Antibody design against a bacterial HIT domain-containing protein

The target, a HIT domain-containing protein: MTDCVFCRIIATELPADVVAEDDEFLAFRDVQPRAKTHVLIVPKLHVDNLDGWLASGGSSDRMLTFVTTIAAQEGVSGRYRLITNVGEDAGQTVPHLHWHVLAGPRLPGF

The starting antibody Fv, numbered sequentially along each chain: VH: EVQLVESGGGLVQPGGSLRLSCAASGFSISKYFMSWVRQAPGKGLEWVATITNRKDKKYYLDSVKGRFTISRDSSKNTLYLQMNSLRAEDTAVYYCAPDSWGEDDYWGQGTLVTVSS VL: DIQMTQSPSSLSASVGDRVTITCKASQNIKNYFAWYQQKPGKAPKTLIYLANKLQTGVPSRFSGSGSGTDFTLTISSLQPEDFATYFCLQRFSVPQTFGQGTKVEIK

This is the structural model for those sequences.
Amino acid sequence: MTDCVFCRIIATELPADVVAEDDEFLAFRDVQPRAKTHVLIVPKLHVDNLDGWLASGGSSDRMLTFVTTIAAQEGVSGRYRLITNVGEDAGQTVPHLHWHVLAGPRLPGF
Amino acid sequence: EVQLVESGGGLVQPGGSLRLSCAASGFSISKYFMSWVRQAPGKGLEWVATITNRKDKKYYLDSVKGRFTISRDSSKNTLYLQMNSLRAEDTAVYYCAPDSWGEDDYWGQGTLVTVSS
Amino acid sequence: DIQMTQSPSSLSASVGDRVTITCKASQNIKNYFAWYQQKPGKAPKTLIYLANKLQTGVPSRFSGSGSGTDFTLTISSLQPEDFATYFCLQRFSVPQTFGQGTKVEIK
């Protein structure tokens, strides 16, 4: 297992508040939430970001279906923000593809 | 209110066995990694074992591996440490605690295990 | 295994003093790091988690800083109830490891 904290969470080497998983993806709560609902969604396959995911040949339909399933489980269907940061300049701090699902009253502006 | 109460400690001869319990209230032990940490008299803190909240993986300090078994019973909200083949160096106060990402990081008051002939 | 080295091992200070305690990890542990306070005959109490997050109910005079390998606990104005032993802990890798402790004594 690498130095990647998300890979360690996937392998249950580090704790996380896991809300759901399937054979390809894991959803867990951010420890520093920026909204009332703040869930991270990651592929279990280590790819650095969205560009890496597409290069790996992974199914984006499966990934986005998982995202909408999590939004429904959190009771926020139709009222969430979905963000992925690509690269350090865009604010990506963990080099493992992850989506932020953010919901709640008055999310921050752009 | 969060409370953790350890029990099952006592005096035991080398080679003996004890089972420690940690009864939790105010939170579900199924939500967190749960750990045992020990402190020998006059010494520092030493991590002993962790059970994960997903896939029931178990991690052990090398010196206790094969002798100690961590487990939990979610219906009783209780963590256990089965200690077999006890040695003098296992003498310590044993604490249980969630191995959490922060907010629910509470410790019990500990239970003393003394291994002496 | 990751070794956690605390400095100093003990110190004497007066009420009102600013106190700093450092902890160095032998490997990069990101921010999977915590500070604990322990008084004689008592269980440890969490002060700081994730390197710099203050645990609920801990006074704001306590703060944590650092990431990677070098971590600092600061008590901005020492109070009578702060005389205790302080431990650091890394939770990045198994086995989890504590520092050896820093005893803070009244001068």

All structures and binding effects here were computed, and only experiments could confirm them.

The first variant changed heavy phenylalanine 33 to alanine and light arginine 91 to tyrosine. The phenylalanine had rested against the target's Thr12, Leu14 and Pro15, while the arginine grazed Leu14. The pair came out far behind the starting design in the prediction, with no reliable binding position. Removing the ring probably cost hydrophobic contact, although either replacement could have been responsible.

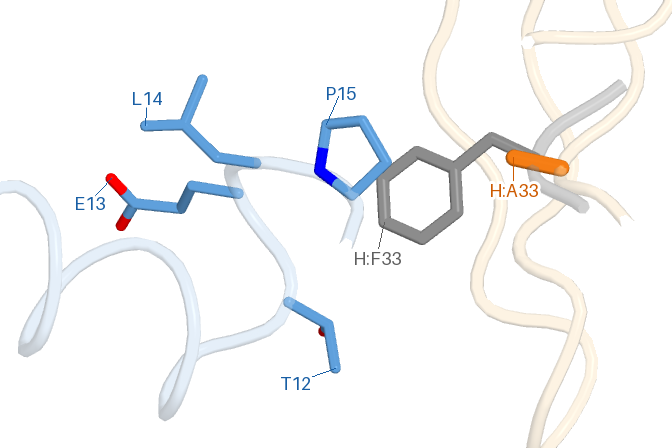
Heavy phenylalanine 33 to alanine, overlaid on the earlier pose near target Thr12, Leu14 and Pro15, with the old side chain gray, the new one orange and target residues blue. Only one of the repeated predictions is pictured each time, with dashes for its possible hydrogen bonds; some don't hold up in repeat predictions, and the text doesn't count them.

Next, light valine 94, which had no consistent target contact, became proline. The prediction put this far behind the incumbent, the best design so far. Proline only brushed target Glu13, and heavy Lys55 lost its salt bridge to target Glu21. Proline restricts the backbone and may have shifted the fit.

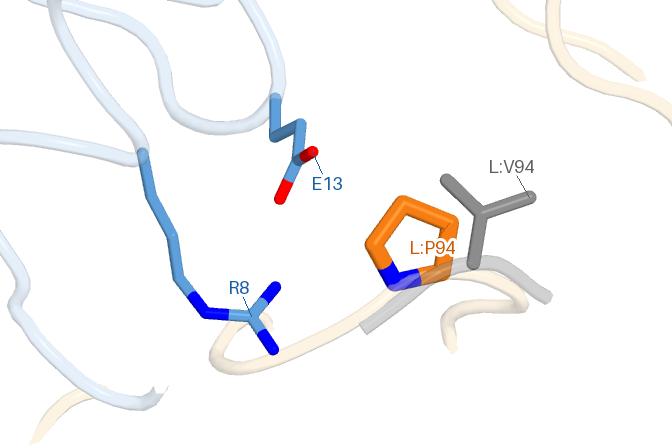
Light valine 94 to proline, near target Arg8 and Glu13.

The third variant changed heavy phenylalanine 33 to tyrosine, heavy lysine 57 to serine and heavy aspartate 99 to phenylalanine. On the target, Phe33 had covered Thr12, Leu14 and Pro15, Lys57 had hydrogen-bonded to the Ala11 backbone, and Asp99 had skimmed Pro15. It finished far behind in the prediction and could not be placed confidently. Serine was perhaps too short to keep lysine's bond.

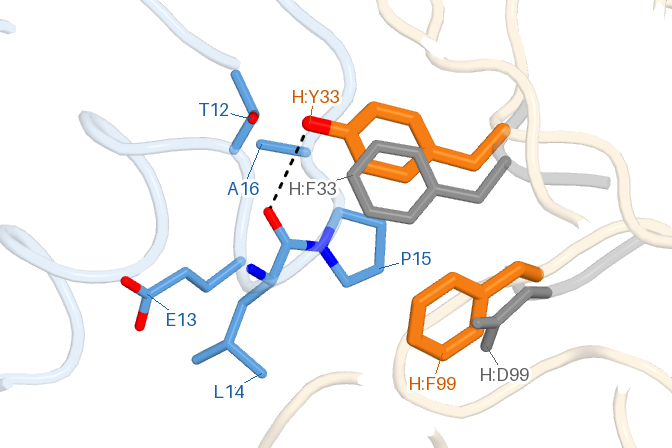
Heavy phenylalanine 33 to tyrosine and aspartate 99 to phenylalanine, beside target Thr12 through Ala16.

Heavy tyrosine 59 to phenylalanine was paired with light lysine 30 to arginine. The tyrosine had hydrogen-bonded to the backbone of target Thr12, and the lysine had formed a salt bridge with target Asp3. This variant fell far behind in the prediction, its placement uncertain. Arginine preserves the charge, so the missing hydroxyl was the likelier cause, though it was not tested alone.

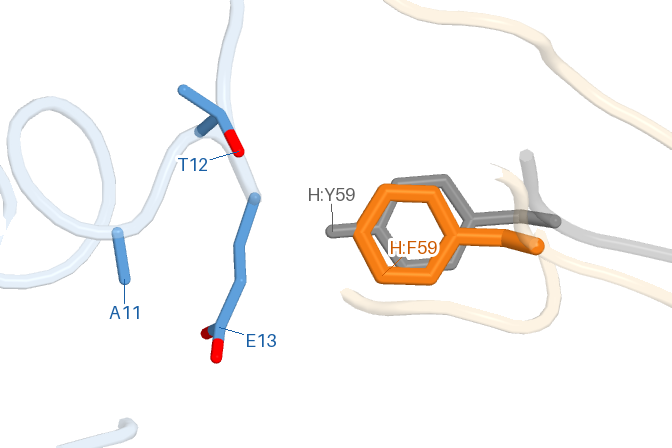
Heavy tyrosine 59 to phenylalanine, near target Ala11, Thr12 and Glu13.

The fifth variant changed heavy lysine 57, the partner of the target's Ala11 backbone, to leucine. It came out far behind in the prediction, without a dependable pose. Leucine's side chain cannot donate a hydrogen bond, which suggested that lysine's polar tip mattered here.

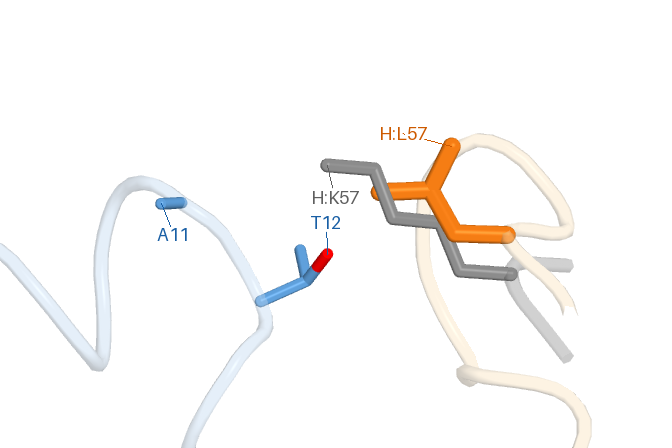
Heavy lysine 57 to leucine, near target Ala11 and Thr12.

Then came heavy arginine 54 to leucine with light asparagine 31 to leucine. The arginine had hydrogen-bonded to the backbones of target Ile9 and Ile10, leaned on Thr12, Val18 and Glu21, and formed a salt bridge with Glu21. The asparagine had grazed target Gln32. The prediction left the pair far behind, with no settled arrangement. Backbone carbonyls near a helix end and an acidic side chain both suit arginine, so its loss plausibly dominated.

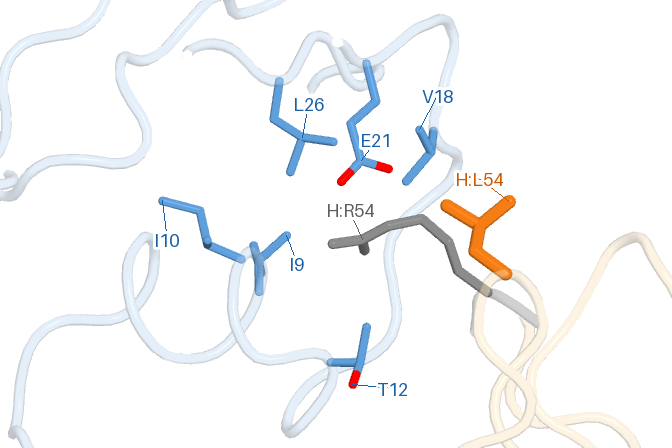
Heavy arginine 54 to leucine, among target Ile9, Ile10, Val18 and Glu21.

The seventh variant changed heavy threonine 52 to asparagine, heavy tyrosine 59 to serine and light tyrosine 32 to tryptophan. Both heavy residues had engaged target Thr12, by packing and a hydrogen bond respectively, while light Tyr32 lay against target Val5 and Leu14. It trailed far behind in the prediction and yielded no trustworthy complex. Short reach at 59 or crowding at 32 might have contributed.

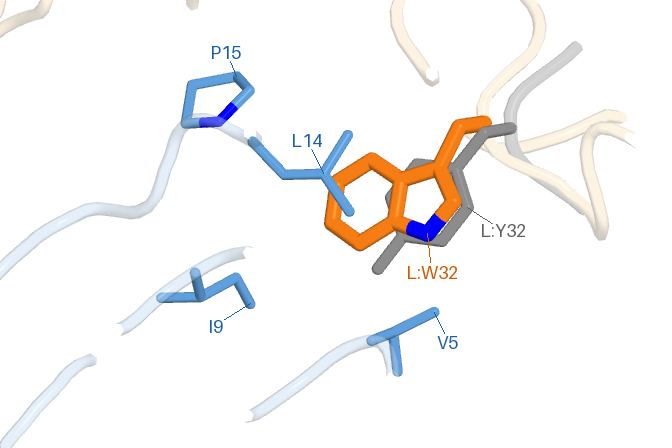
Light tyrosine 32 to tryptophan, near target Val5, Ile9, Leu14 and Pro15.

The eighth changed light lysine 53 to serine, light phenylalanine 92 to tryptophan and light valine 94 to proline. Lys53 had touched target Gln32, Phe92 had packed against target Arg8 and bonded to it through its own backbone, and Val94 had no regular partner. This combination came out ahead in the prediction and became the incumbent. Trp92 kept both Arg8 interactions and added target Asp3, Val5 and Leu14. Pro94 met target Met1, while Ser53 made no lasting contact. The broader ring may have helped, but was not tested separately. Since proline alone had done badly, its effect apparently depended on the accompanying replacements.

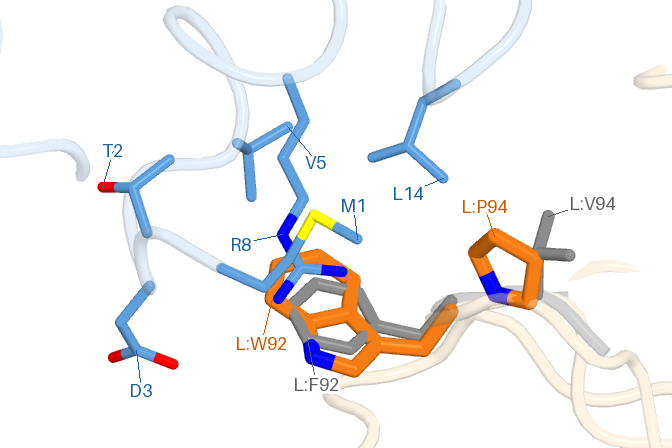
Light phenylalanine 92 to tryptophan and valine 94 to proline, near target Met1, Asp3, Val5, Arg8 and Leu14.

On that background, heavy arginine 54 became glutamate, light leucine 50 became isoleucine and light serine 93 became glutamine. Arg54 had held the target's Ile9 and Ile10 backbones and Glu21, Leu50 had touched target Val31, and Ser93 had brushed target Met1 and Arg8. The result was far behind in the prediction. Both light positions kept their contacts, but Glu54 disengaged and heavy Tyr59 lost its hydrogen bond. New contacts from heavy Lys55 to target Thr12 and light Asn52 to target Gln32 did not compensate. A negative charge facing Glu21 was probably unfavorable.

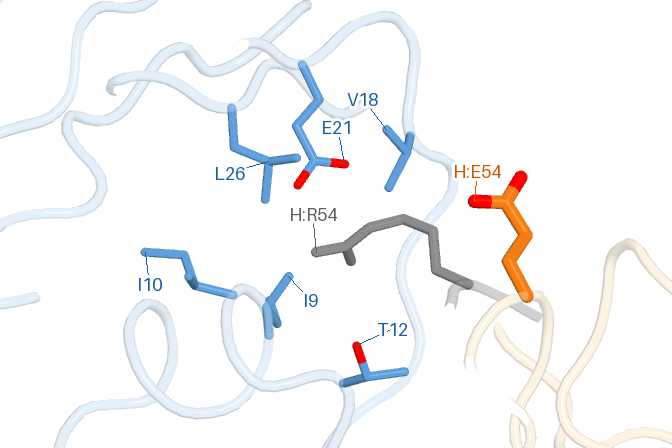
Heavy arginine 54 to glutamate, among target Ile9, Ile10, Val18 and Glu21.

The tenth variant changed heavy phenylalanine 33 to serine, heavy arginine 54 to methionine and light lysine 30 to glutamine. These had supplied, respectively, packing around target Leu14, bonds to target Ile9, Ile10 and Glu21, and the salt bridge to target Asp3. It landed far behind in the prediction, with no convincing pose. Removing a ring and two positive charges together probably sacrificed too much.

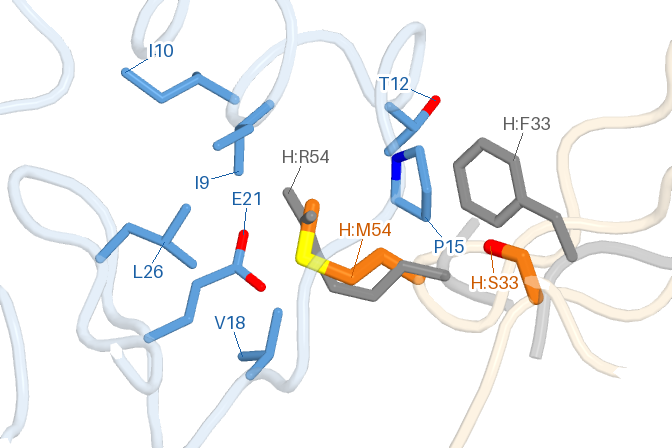
Heavy arginine 54 to methionine and phenylalanine 33 to serine, near target Ile9, Ile10, Thr12, Pro15 and Glu21.

Another variant changed heavy phenylalanine 33 to tyrosine, heavy arginine 54 to isoleucine and heavy aspartate 99 to glutamate. Phe33 and, faintly, Asp99 had touched target Pro15, while Arg54 had bonded to target Ile9, Ile10 and Glu21. The prediction placed it far behind and left its orientation unresolved. Isoleucine's inability to make arginine's polar bonds was one plausible cause.

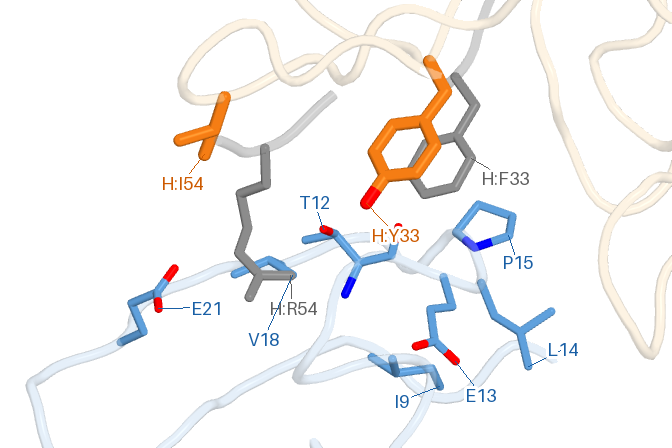
Heavy arginine 54 to isoleucine and phenylalanine 33 to tyrosine, overlaid on the earlier pose near target Ile9, Thr12, Pro15 and Glu21.

The twelfth changed light proline 95, which had no stable target contact, to arginine. It moved ahead in the prediction and became the incumbent. Arg95 had no stable contact either, but neighboring Pro94 now packed against target Glu13. Releasing the proline constraint may have let the loop settle differently, an indirect effect at most.

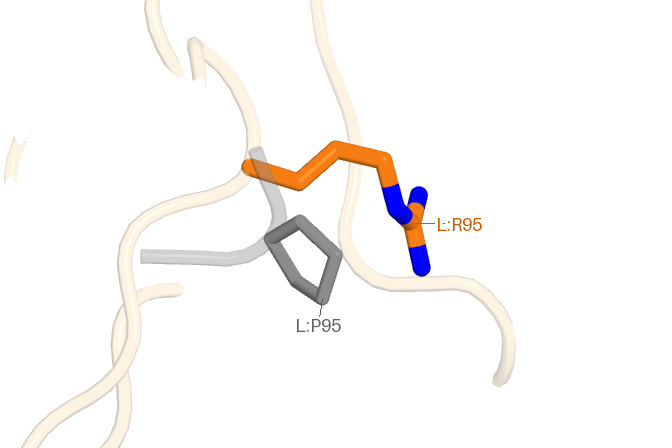
Light proline 95 to arginine, with no target residue close enough to draw.

Heavy arginine 54 to leucine was then combined with light arginine 91 to tyrosine. Arg54 had kept its bonds to target Ile9, Ile10 and Glu21, and Arg91 lightly touched target Leu14 and Pro15. In the prediction this came out far behind. Leu54 retained only packing against target Val18, and Tyr91 skimmed Leu14. Hydrophobic contact seemed a poor substitute for the polar network, though the tyrosine could have shared the blame.

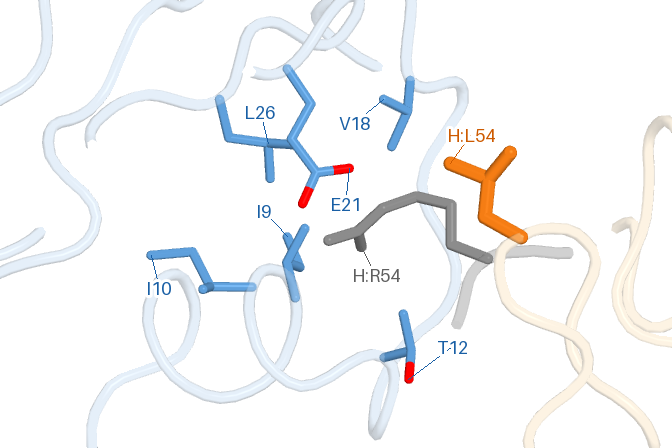
Heavy arginine 54 to leucine, near target Ile9, Ile10, Val18 and Glu21.

The fourteenth variant changed heavy phenylalanine 33 to tyrosine, heavy lysine 55 to arginine and light serine 93 to tyrosine. Phe33 had covered target Thr12, Leu14 and Pro15. Lys55 had touched target Thr12 and sat near the like-charged target Lys44, and Ser93 had grazed target Arg8. It ended far behind in the prediction. Yet on the target, Tyr33 added bonds to the Thr12 and Leu14 backbones, Arg55 bonded to Ile10 and Glu21 while remaining near Lys44, and Tyr93 packed against Met1 and Arg8. These richer contacts did not explain the outcome.

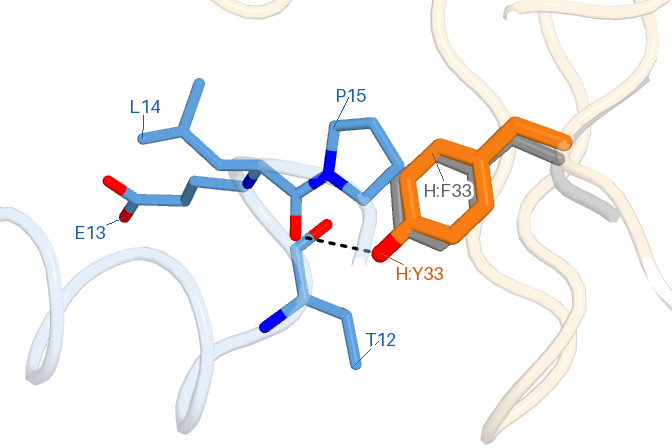
Heavy phenylalanine 33 to tyrosine, beside target Thr12 through Pro15.

Next, heavy threonine 52, which rested on target Thr12, became tyrosine. This came out behind in the prediction. Tyr52 kept that contact and reached target Glu13, hydrogen-bonding to its backbone, but heavy Lys57 traded its bond with target Ala11 for packing against Thr12. The larger ring may have displaced a useful neighbor.

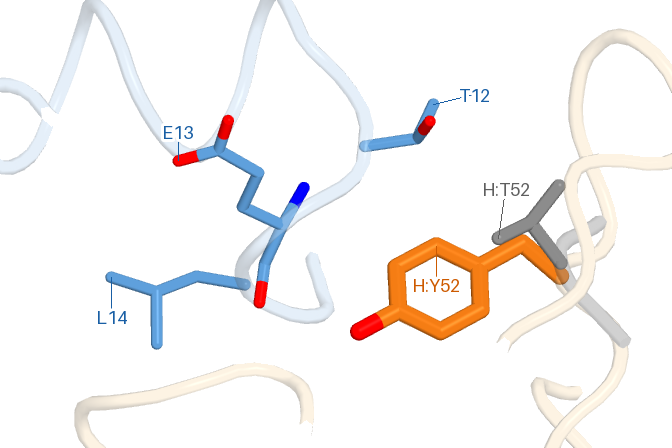
Heavy threonine 52 to tyrosine, near target Thr12, Glu13 and Leu14.

The sixteenth variant changed light tyrosine 32 to isoleucine and light serine 53 to leucine. The tyrosine had lain against target Val5 and Leu14, while the serine had no steady partner. The prediction put the pair ahead, and it became the incumbent. Ile32 only brushed Leu14, but Leu53 reached target Gln32, and heavy Trp101 gained packing against target Ile9 and Leu14. The smaller residue at 32 may have made room for the tryptophan, although the two replacements were not separated.

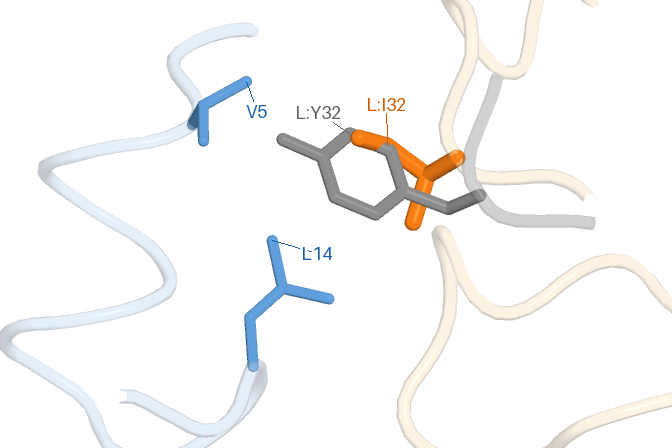
Light tyrosine 32 to isoleucine, near target Val5 and Leu14.

This was the best design overall, far ahead of the start in the prediction and with a confidently modelled interface. It kept the original heavy chain and carried light Ile32, Leu53, Trp92, Pro94 and Arg95.

The final sequences: VH: EVQLVESGGGLVQPGGSLRLSCAASGFSISKYFMSWVRQAPGKGLEWVATITNRKDKKYYLDSVKGRFTISRDSSKNTLYLQMNSLRAEDTAVYYCAPDSWGEDDYWGQGTLVTVSS VL: DIQMTQSPSSLSASVGDRVTITCKASQNIKNIFAWYQQKPGKAPKTLIYLANLLQTGVPSRFSGSGSGTDFTLTISSLQPEDFATYFCLQRWSPRQTFGQGTKVEIK

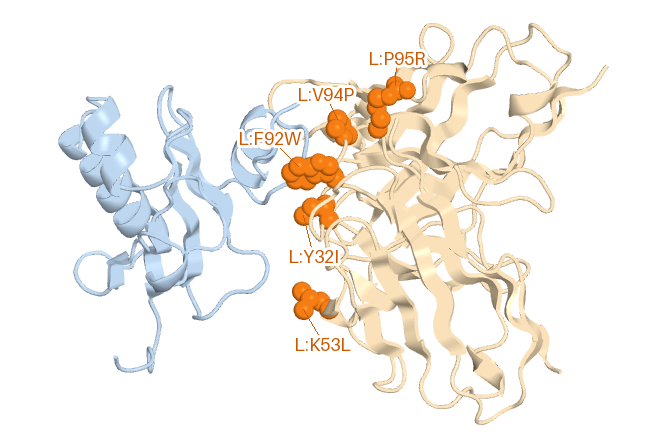
The final complex, with the target pale blue, the binder pale orange and side chains that differ from the start as orange spheres.

Against this target, the predictions favor hydrogen-bond donors facing the backbone from Ile9 to Thr12, supplied by heavy Arg54, Lys55, Lys57 and Tyr59, with light Arg91 bonding to the Glu13 backbone. They also favor positive charges at heavy 54 and light 30, opposite target Glu21 and Asp3. Aromatic rings carry much of the packing around target Leu14, from heavy Phe33, heavy Trp101 and light Trp92. Light Ile32 and Leu53 were favored together, and light Pro94 only in company, with Arg95 adding to it.

The predictions argue against leucine at heavy 57, a bulky ring at heavy 52, and combinations that give up heavy Phe33, Arg54 or Tyr59, even where new contacts appear. They favor preserving the heavy chain's interactions and adjusting the light chain's fit around them.